A protein surface that mixes greasy side chains with charges and exposed backbone poses a chemical problem: a binder must cover the hydrophobic parts without stranding polar groups away from water. Here that surface belongs to a histidine kinase from an unclassified Thioclava, possibly a single domain of it, and the binder is a helical miniprotein of 66 residues. All structures and binding effects described here are computed, and none has been measured.

The target sequence: MKASETSNLLLVDPARELPSSLKEISGQAIQVLQYDQITAQKMVKLRPELVLAPLLSERFDILDLAKRLEEFGFTGKLRAYSRPLPNISAIRQEVRAAHPQLDFDIFTLPVDEFRDN

The starting binder: MSEEERKIRERLFKEFMEKVEKYELSEEMKKKIYKVYKDLMAMGLSIEEFQIMLQILRILVEEAMQ

Modelled complex:
Amino acid sequence: MKASETSNLLLVDPARELPSSLKEISGQAIQVLQYDQITAQKMVKLRPELVLAPLLSERFDILDLAKRLEEFGFTGKLRAYSRPLPNISAIRQEVRAAHPQLDFDIFTLPVDEFRDN
Amino acid sequence: MSEEERKIRERLFKEFMEKVEKYELSEEMKKKIYKVYKDLMAMGLSIEEFQIMLQILRILVEEAMQ
Repeated sequence: MKASETSNLLLVDPARELPSSLKEISGQAIQVLQYDQITAQKMVKLRPELVLAPLLSERFDILDLAKRLEEFGFTGKLRAYSRPLPNISAIRQEVRAAHPQLDFDIFTLPVDEFRDN
Repeated sequence: MSEEERKIRERLFKEFMEKVEKYELSEEMKKKIYKVYKDLMAMGLSIEEFQIMLQILRILVEEAMQ
């Protein structure tokens, strides 16, 4: 059986490639796109049920992504990940209010301390 | 990786496991999570990158449990 390009999961702009063991957790195919590669044609082809993205990046913020996804007909789960920020609740509420058809949530990193050795 | 850097990542993973064990994970899922952990430890990730990978893992585990 050929591998399908249809995917239940789209990962946007990851900093590092995900190991195959991580992709196997959900049992779903994972597709990776940069923000600028997200087009209506790609969304129709991939038909993701879940989109994972950083809350903030140099190319977009989560409101930009939510708007683009909705313009291309996406109504599924959008999950953002972020380091702790003081305005996370306000951001969550703003996105949910602007895009009530999306199942949106934000996950913060489990540890606030950061060390880059 | 230094021993101290390894201990920090072990602590982060322990905290991750405490958060996801509330979902009553199957033994099969626990084995998959441990495999991911071992792969992440081998990738030479910074602490921030490791934390991001654990958050992605948490999201995926929660999706698989729904």

Each variant makes one edit to the best design so far, called the template, and is compared with it.

What does Q to E at position 51, in the binder's third helix, do? Computed binding goes up, and this variant becomes the template. Glutamine and glutamate both rest against the target's L109, while binder R58 gains contact with target F107. The added negative charge may suit the surroundings, but the contacts do not clearly explain the gain.

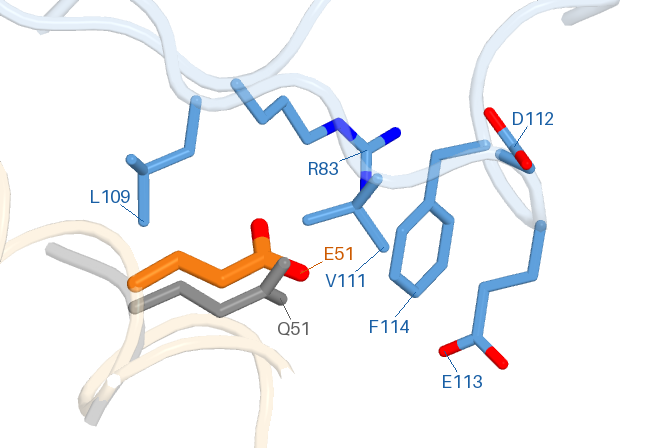
Q to E at position 51 near target R83 and L109, with the old side chain gray, the new one orange and target residues blue. Dashes in these pictures mark polar contacts in a single prediction; the text counts only contacts that most of the models share.

How does D to I at position 39, in the second helix, fare? The variant is predicted to bind far more weakly. The aspartate hydrogen-bonds to the target's S21, which isoleucine's side chain cannot do. That bond may help position the helix, though the variant yields no reliable bound structure in which to check.

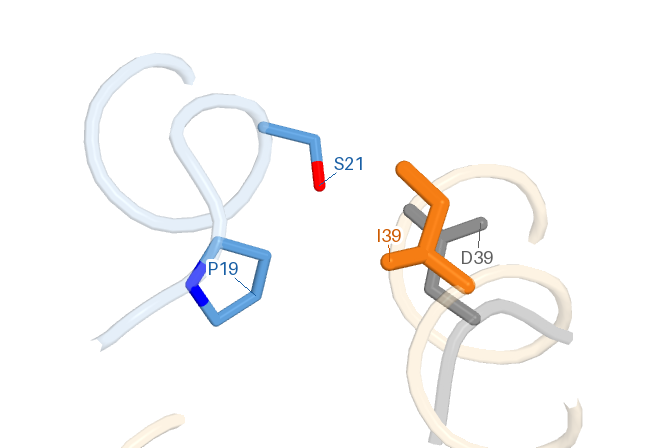
D to I at position 39, with target P19 and S21.

What about E to R at position 49, in the third helix? Computed binding goes down sharply. The glutamate lies against target R16 and forms a salt bridge with it, whereas arginine only grazes A15 and R16. Binder M43 and M53 lose their hold on R16 too, suggesting that facing like charges unsettle the whole patch.

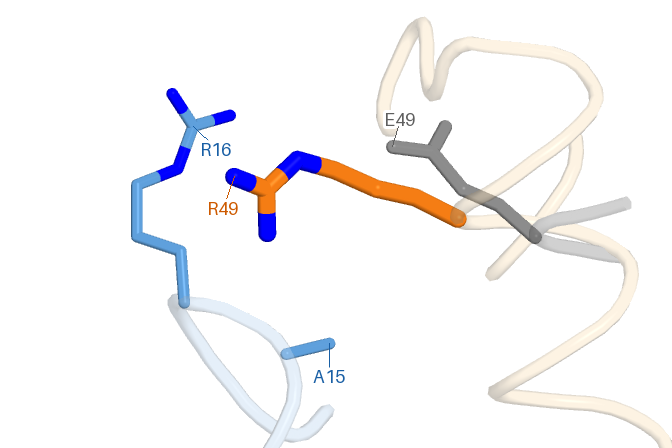
E to R at position 49, with target A15 and R16.

What follows from E to N at position 15, in the first helix? This variant is predicted to bind more weakly. The glutamate just brushes target P110, asparagine makes no lasting contact, and binder R58 leaves target F107. So little direct contact changes that the cause may be indirect, perhaps the lost charge or asparagine's poorer fit to a helix.

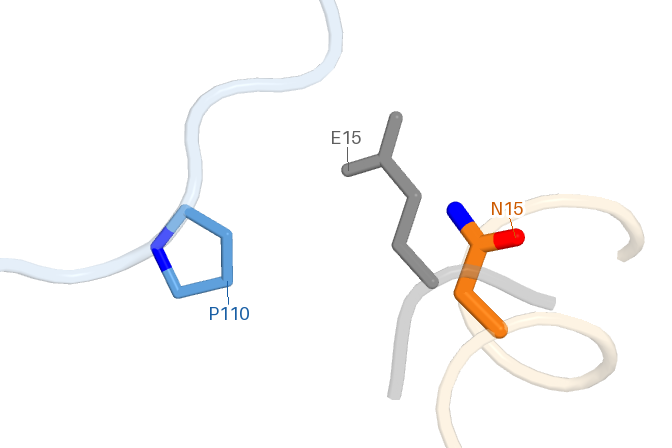
E to N at position 15, with target P110.

And I to E at position 52, in the third helix? Computed binding goes up by a large margin, and the new template carries both E51 and E52. Isoleucine leans on target Y81; glutamate keeps that contact and adds a hydrogen bond to the backbone of target A15. Binder E51 lets go of L109, but Q55 gains target S82, I56 gains L11, and R58 hydrogen-bonds to the T108 backbone. A flexible chain with a polar tip seems to satisfy exposed backbone while letting the helix settle.

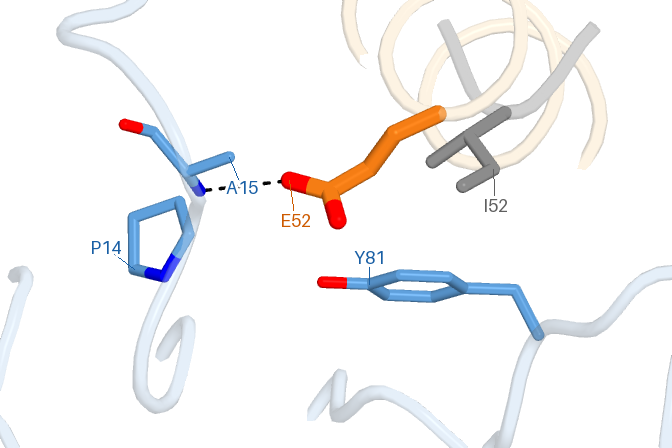
I to E at position 52, with target P14, A15 and Y81.

What happens next door, with M to Q at position 53? Computed binding stays about level, so the template stands. Methionine sits against target R16 and L18, while glutamine hydrogen-bonds to the backbone of R16 and E17 and touches L22. The new bonds may merely repay the lost packing and the cost of shedding water.

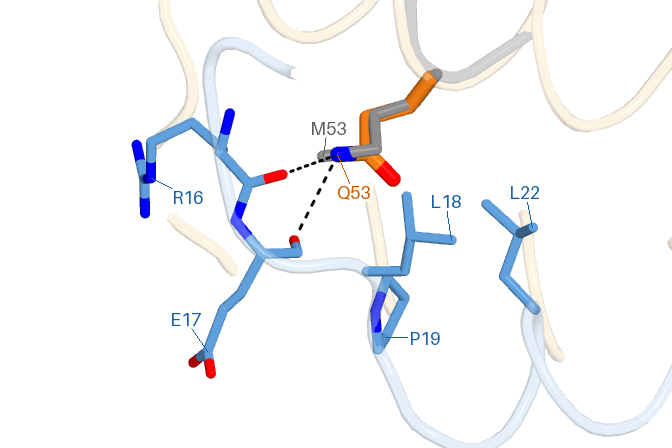
M to Q at position 53, with target R16, E17, L18 and L22.

What comes of K to A at position 32, in the second helix? The prediction hardly moves. Lysine's long chain lies along target I25, which alanine scarcely reaches. Other binder residues also cover I25, which probably makes this contact dispensable.

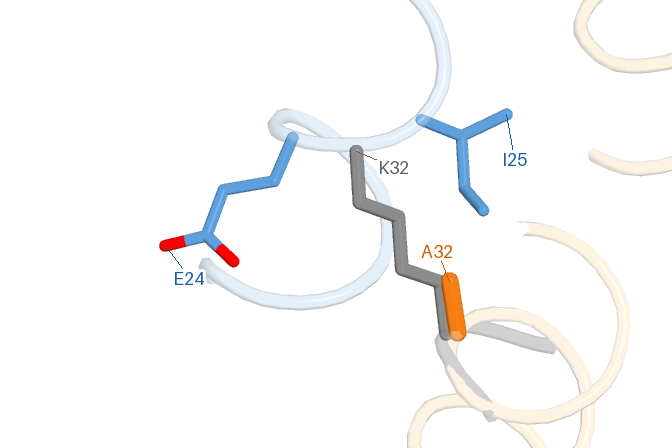
K to A at position 32, with target E24 and I25.

How about E to G at position 18, in the first helix? Computed binding is essentially unchanged. Neither residue keeps in touch with the target. Glycine tends to weaken helices, but no such cost shows here.

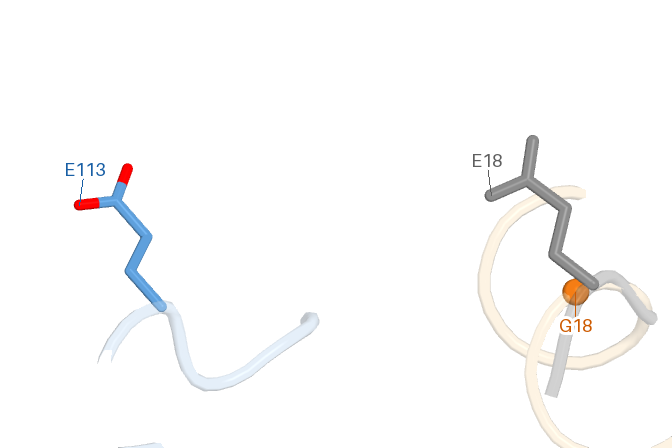
E to G at position 18, with target E113.

What is the effect of E to A at position 63, late in the third helix? The variant is predicted to bind about as tightly as the template. Glutamate contacts target L50 and forms salt bridges with K77 and R79; alanine only skims L50. Exposed salt bridges often yield little net energy because water competes for the charges, and new packing, such as binder L60 on target I30, may compensate.

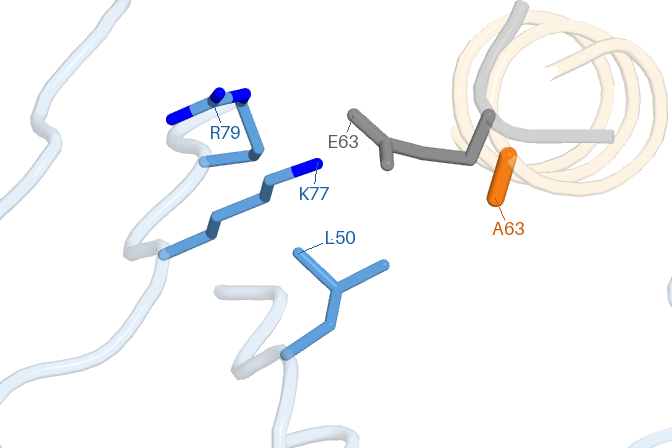
E to A at position 63, with target L50, K77 and R79.

Where does I to W at position 56, midway along that helix, lead? Computed binding goes down steeply. Isoleucine nestles among the target's L11, L18 and Y81. Tryptophan gives up L11, reaches the target's P14 and L52, and hydrogen-bonds to Y81, while binder Q55 loses target S82. Despite its wider reach, the ring is probably too bulky for this hollow.

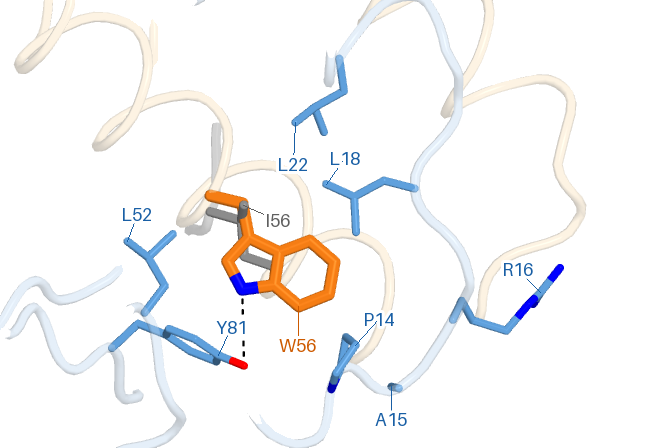
I to W at position 56, with target P14, L18, L52 and Y81.

What does I to A at position 33, in the second helix, bring? Predicted binding is much the same. Both side chains are at the fringe of target I25, so there appears to be little interface to lose.

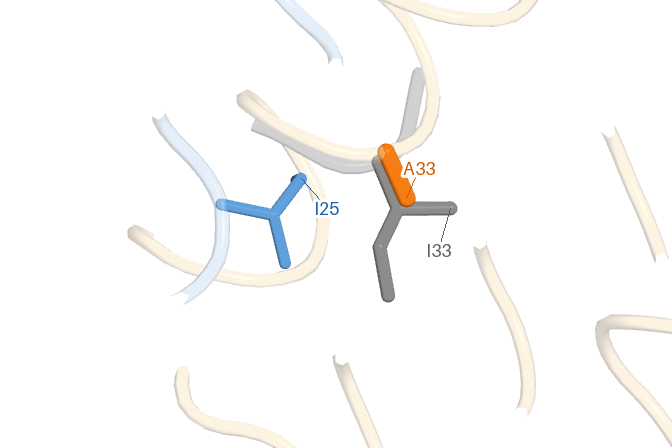
I to A at position 33, with target I25.

What of L to W at position 45, in the loop between the second and third helices? The variant is predicted to bind more weakly. Leucine rests on target R16, and tryptophan extends to P19 as well. However, binder L40 loses P19 and binder M43 loses its backbone hydrogen bond to R16, so the ring seems to crowd out its neighbours.

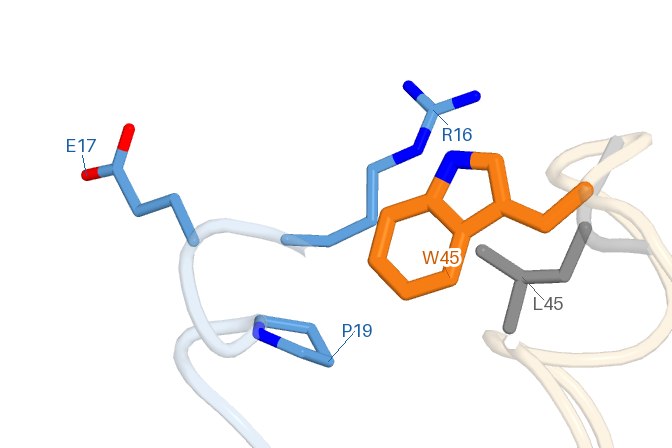
L to W at position 45, with target R16, E17 and P19.

How does L to A at position 54, in the third helix, turn out? Computed binding goes down. Leucine covers target L109, and alanine is too short to do more than graze it. The lost hydrophobic burial is the likely cost, and small gains elsewhere evidently do not repay it.

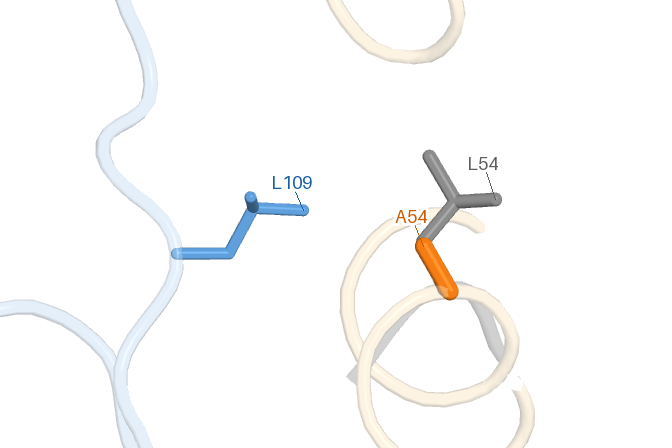
L to A at position 54, with target L109.

And A to S at position 64, near the binder's end? Computed binding holds roughly steady. Alanine's faint contact with target I25 disappears with serine, and binder L60 slips off target L22 while binder E52 gains packing on A15. This edge position appears to tolerate a small polar group.

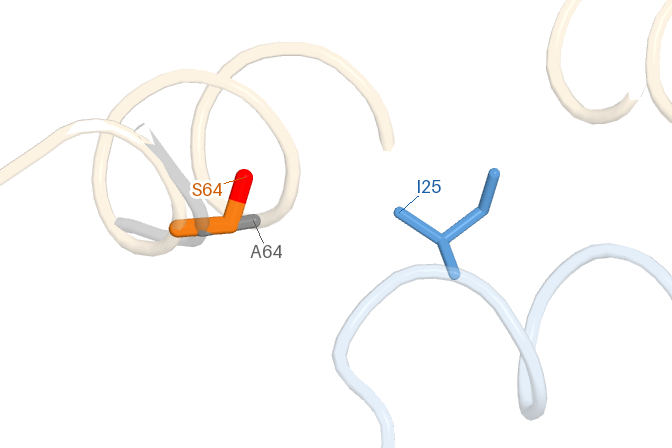
A to S at position 64, with target I25.

What happens with E to Y at position 52? This variant is predicted to bind far more weakly. Like glutamate, tyrosine touches target Y81 and hydrogen-bonds to the A15 backbone, and it also packs against A15. Yet binder M43 and L45 lose contacts with target R16, and binder I56 trades L11 for L22. The hydrogen bond alone is apparently not enough; glutamate's slimmer shape or its charge probably matters too.

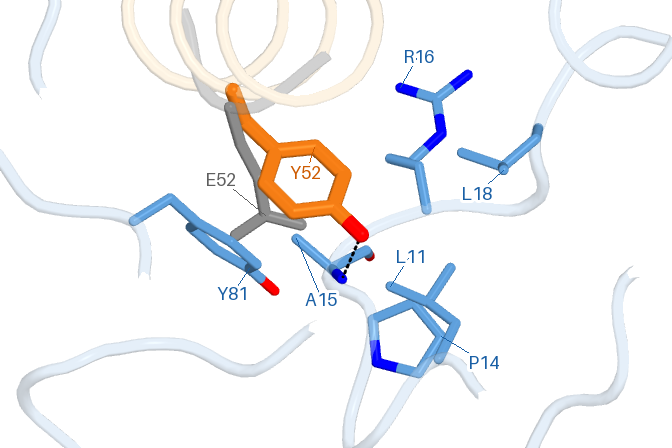
E to Y at position 52, with target A15, R16 and Y81.

What results from M to H at position 43, in the second helix? Computed binding goes down. Methionine lies on target P19 and makes a backbone hydrogen bond with R16, whereas histidine is only loosely in touch with either. The stiffer, more polar ring seems a poor match for the proline, even though binder K35 gains a salt bridge with target E24.

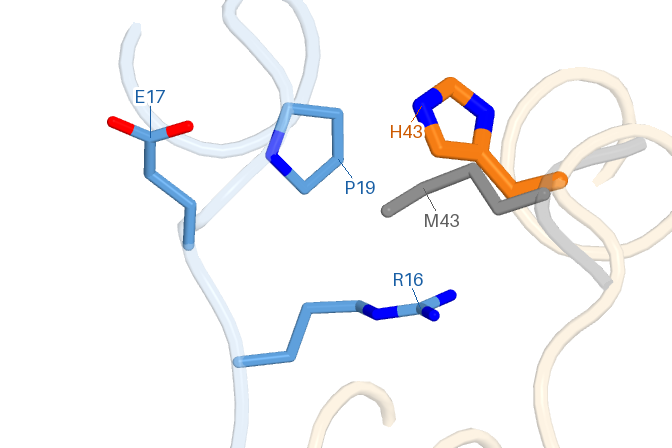
M to H at position 43, with target R16, E17 and P19.

What about E to F at position 52? Predicted binding falls a long way. Phenylalanine keeps the contact with target Y81 but cannot hydrogen-bond to A15, and the binder shifts on the target. Binder L54 leaves L109, and Q55 loses both Y81 and its bond to the S82 backbone. As with tyrosine, an uncharged ring appears to disturb the surrounding fit.

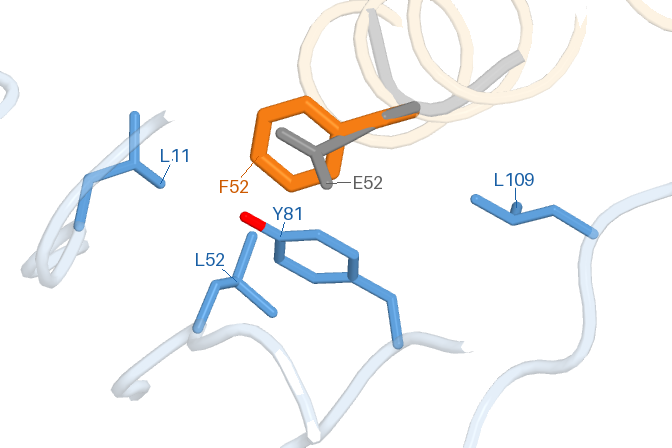
E to F at position 52, with the old binder laid onto the new pose beside target L11, L52, Y81 and L109.

The best design overall carries Q to E at position 51 and I to E at position 52, and is predicted to bind far more tightly than the start. In its confidently modelled interface, binder E51 forms a salt bridge with target R83, a plausible clue to the value of that charge.

Its sequence: MSEEERKIRERLFKEFMEKVEKYELSEEMKKKIYKVYKDLMAMGLSIEEFEEMLQILRILVEEAMQ

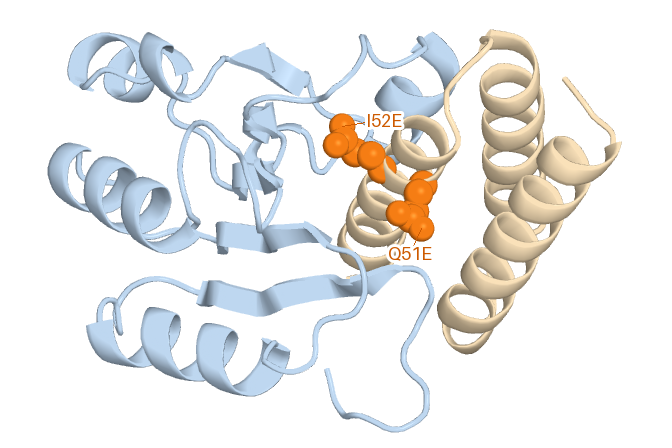
The final complex, with the target pale blue, the binder pale orange and the side chains that differ from the start as orange spheres.

For this target, the predictions favor acidic binder residues along the polar parts of the site: D39 at the target's S21, E49 at R16, E51 near R83, and E52 between Y81 and the A15 backbone. Beside them, they favor medium-sized, nonaromatic hydrophobic side chains: binder M43 on the target's P19, L45 on R16, L54 on L109, and I56 among L11, L18 and Y81. Binder V36, L57 and L60 cover the target's L22 and I25, and Q55, R58 and I59 line its strands, though these positions go untested.

The predictions disfavor rings at binder positions 43, 45, 52 and 56, a positive charge at 49, isoleucine at 39, alanine at 54 and asparagine at 15. They are indifferent to the edits tried at 18, 32, 33, 53, 63 and 64. An added contact appears to help only when the neighbouring residues can keep a good fit.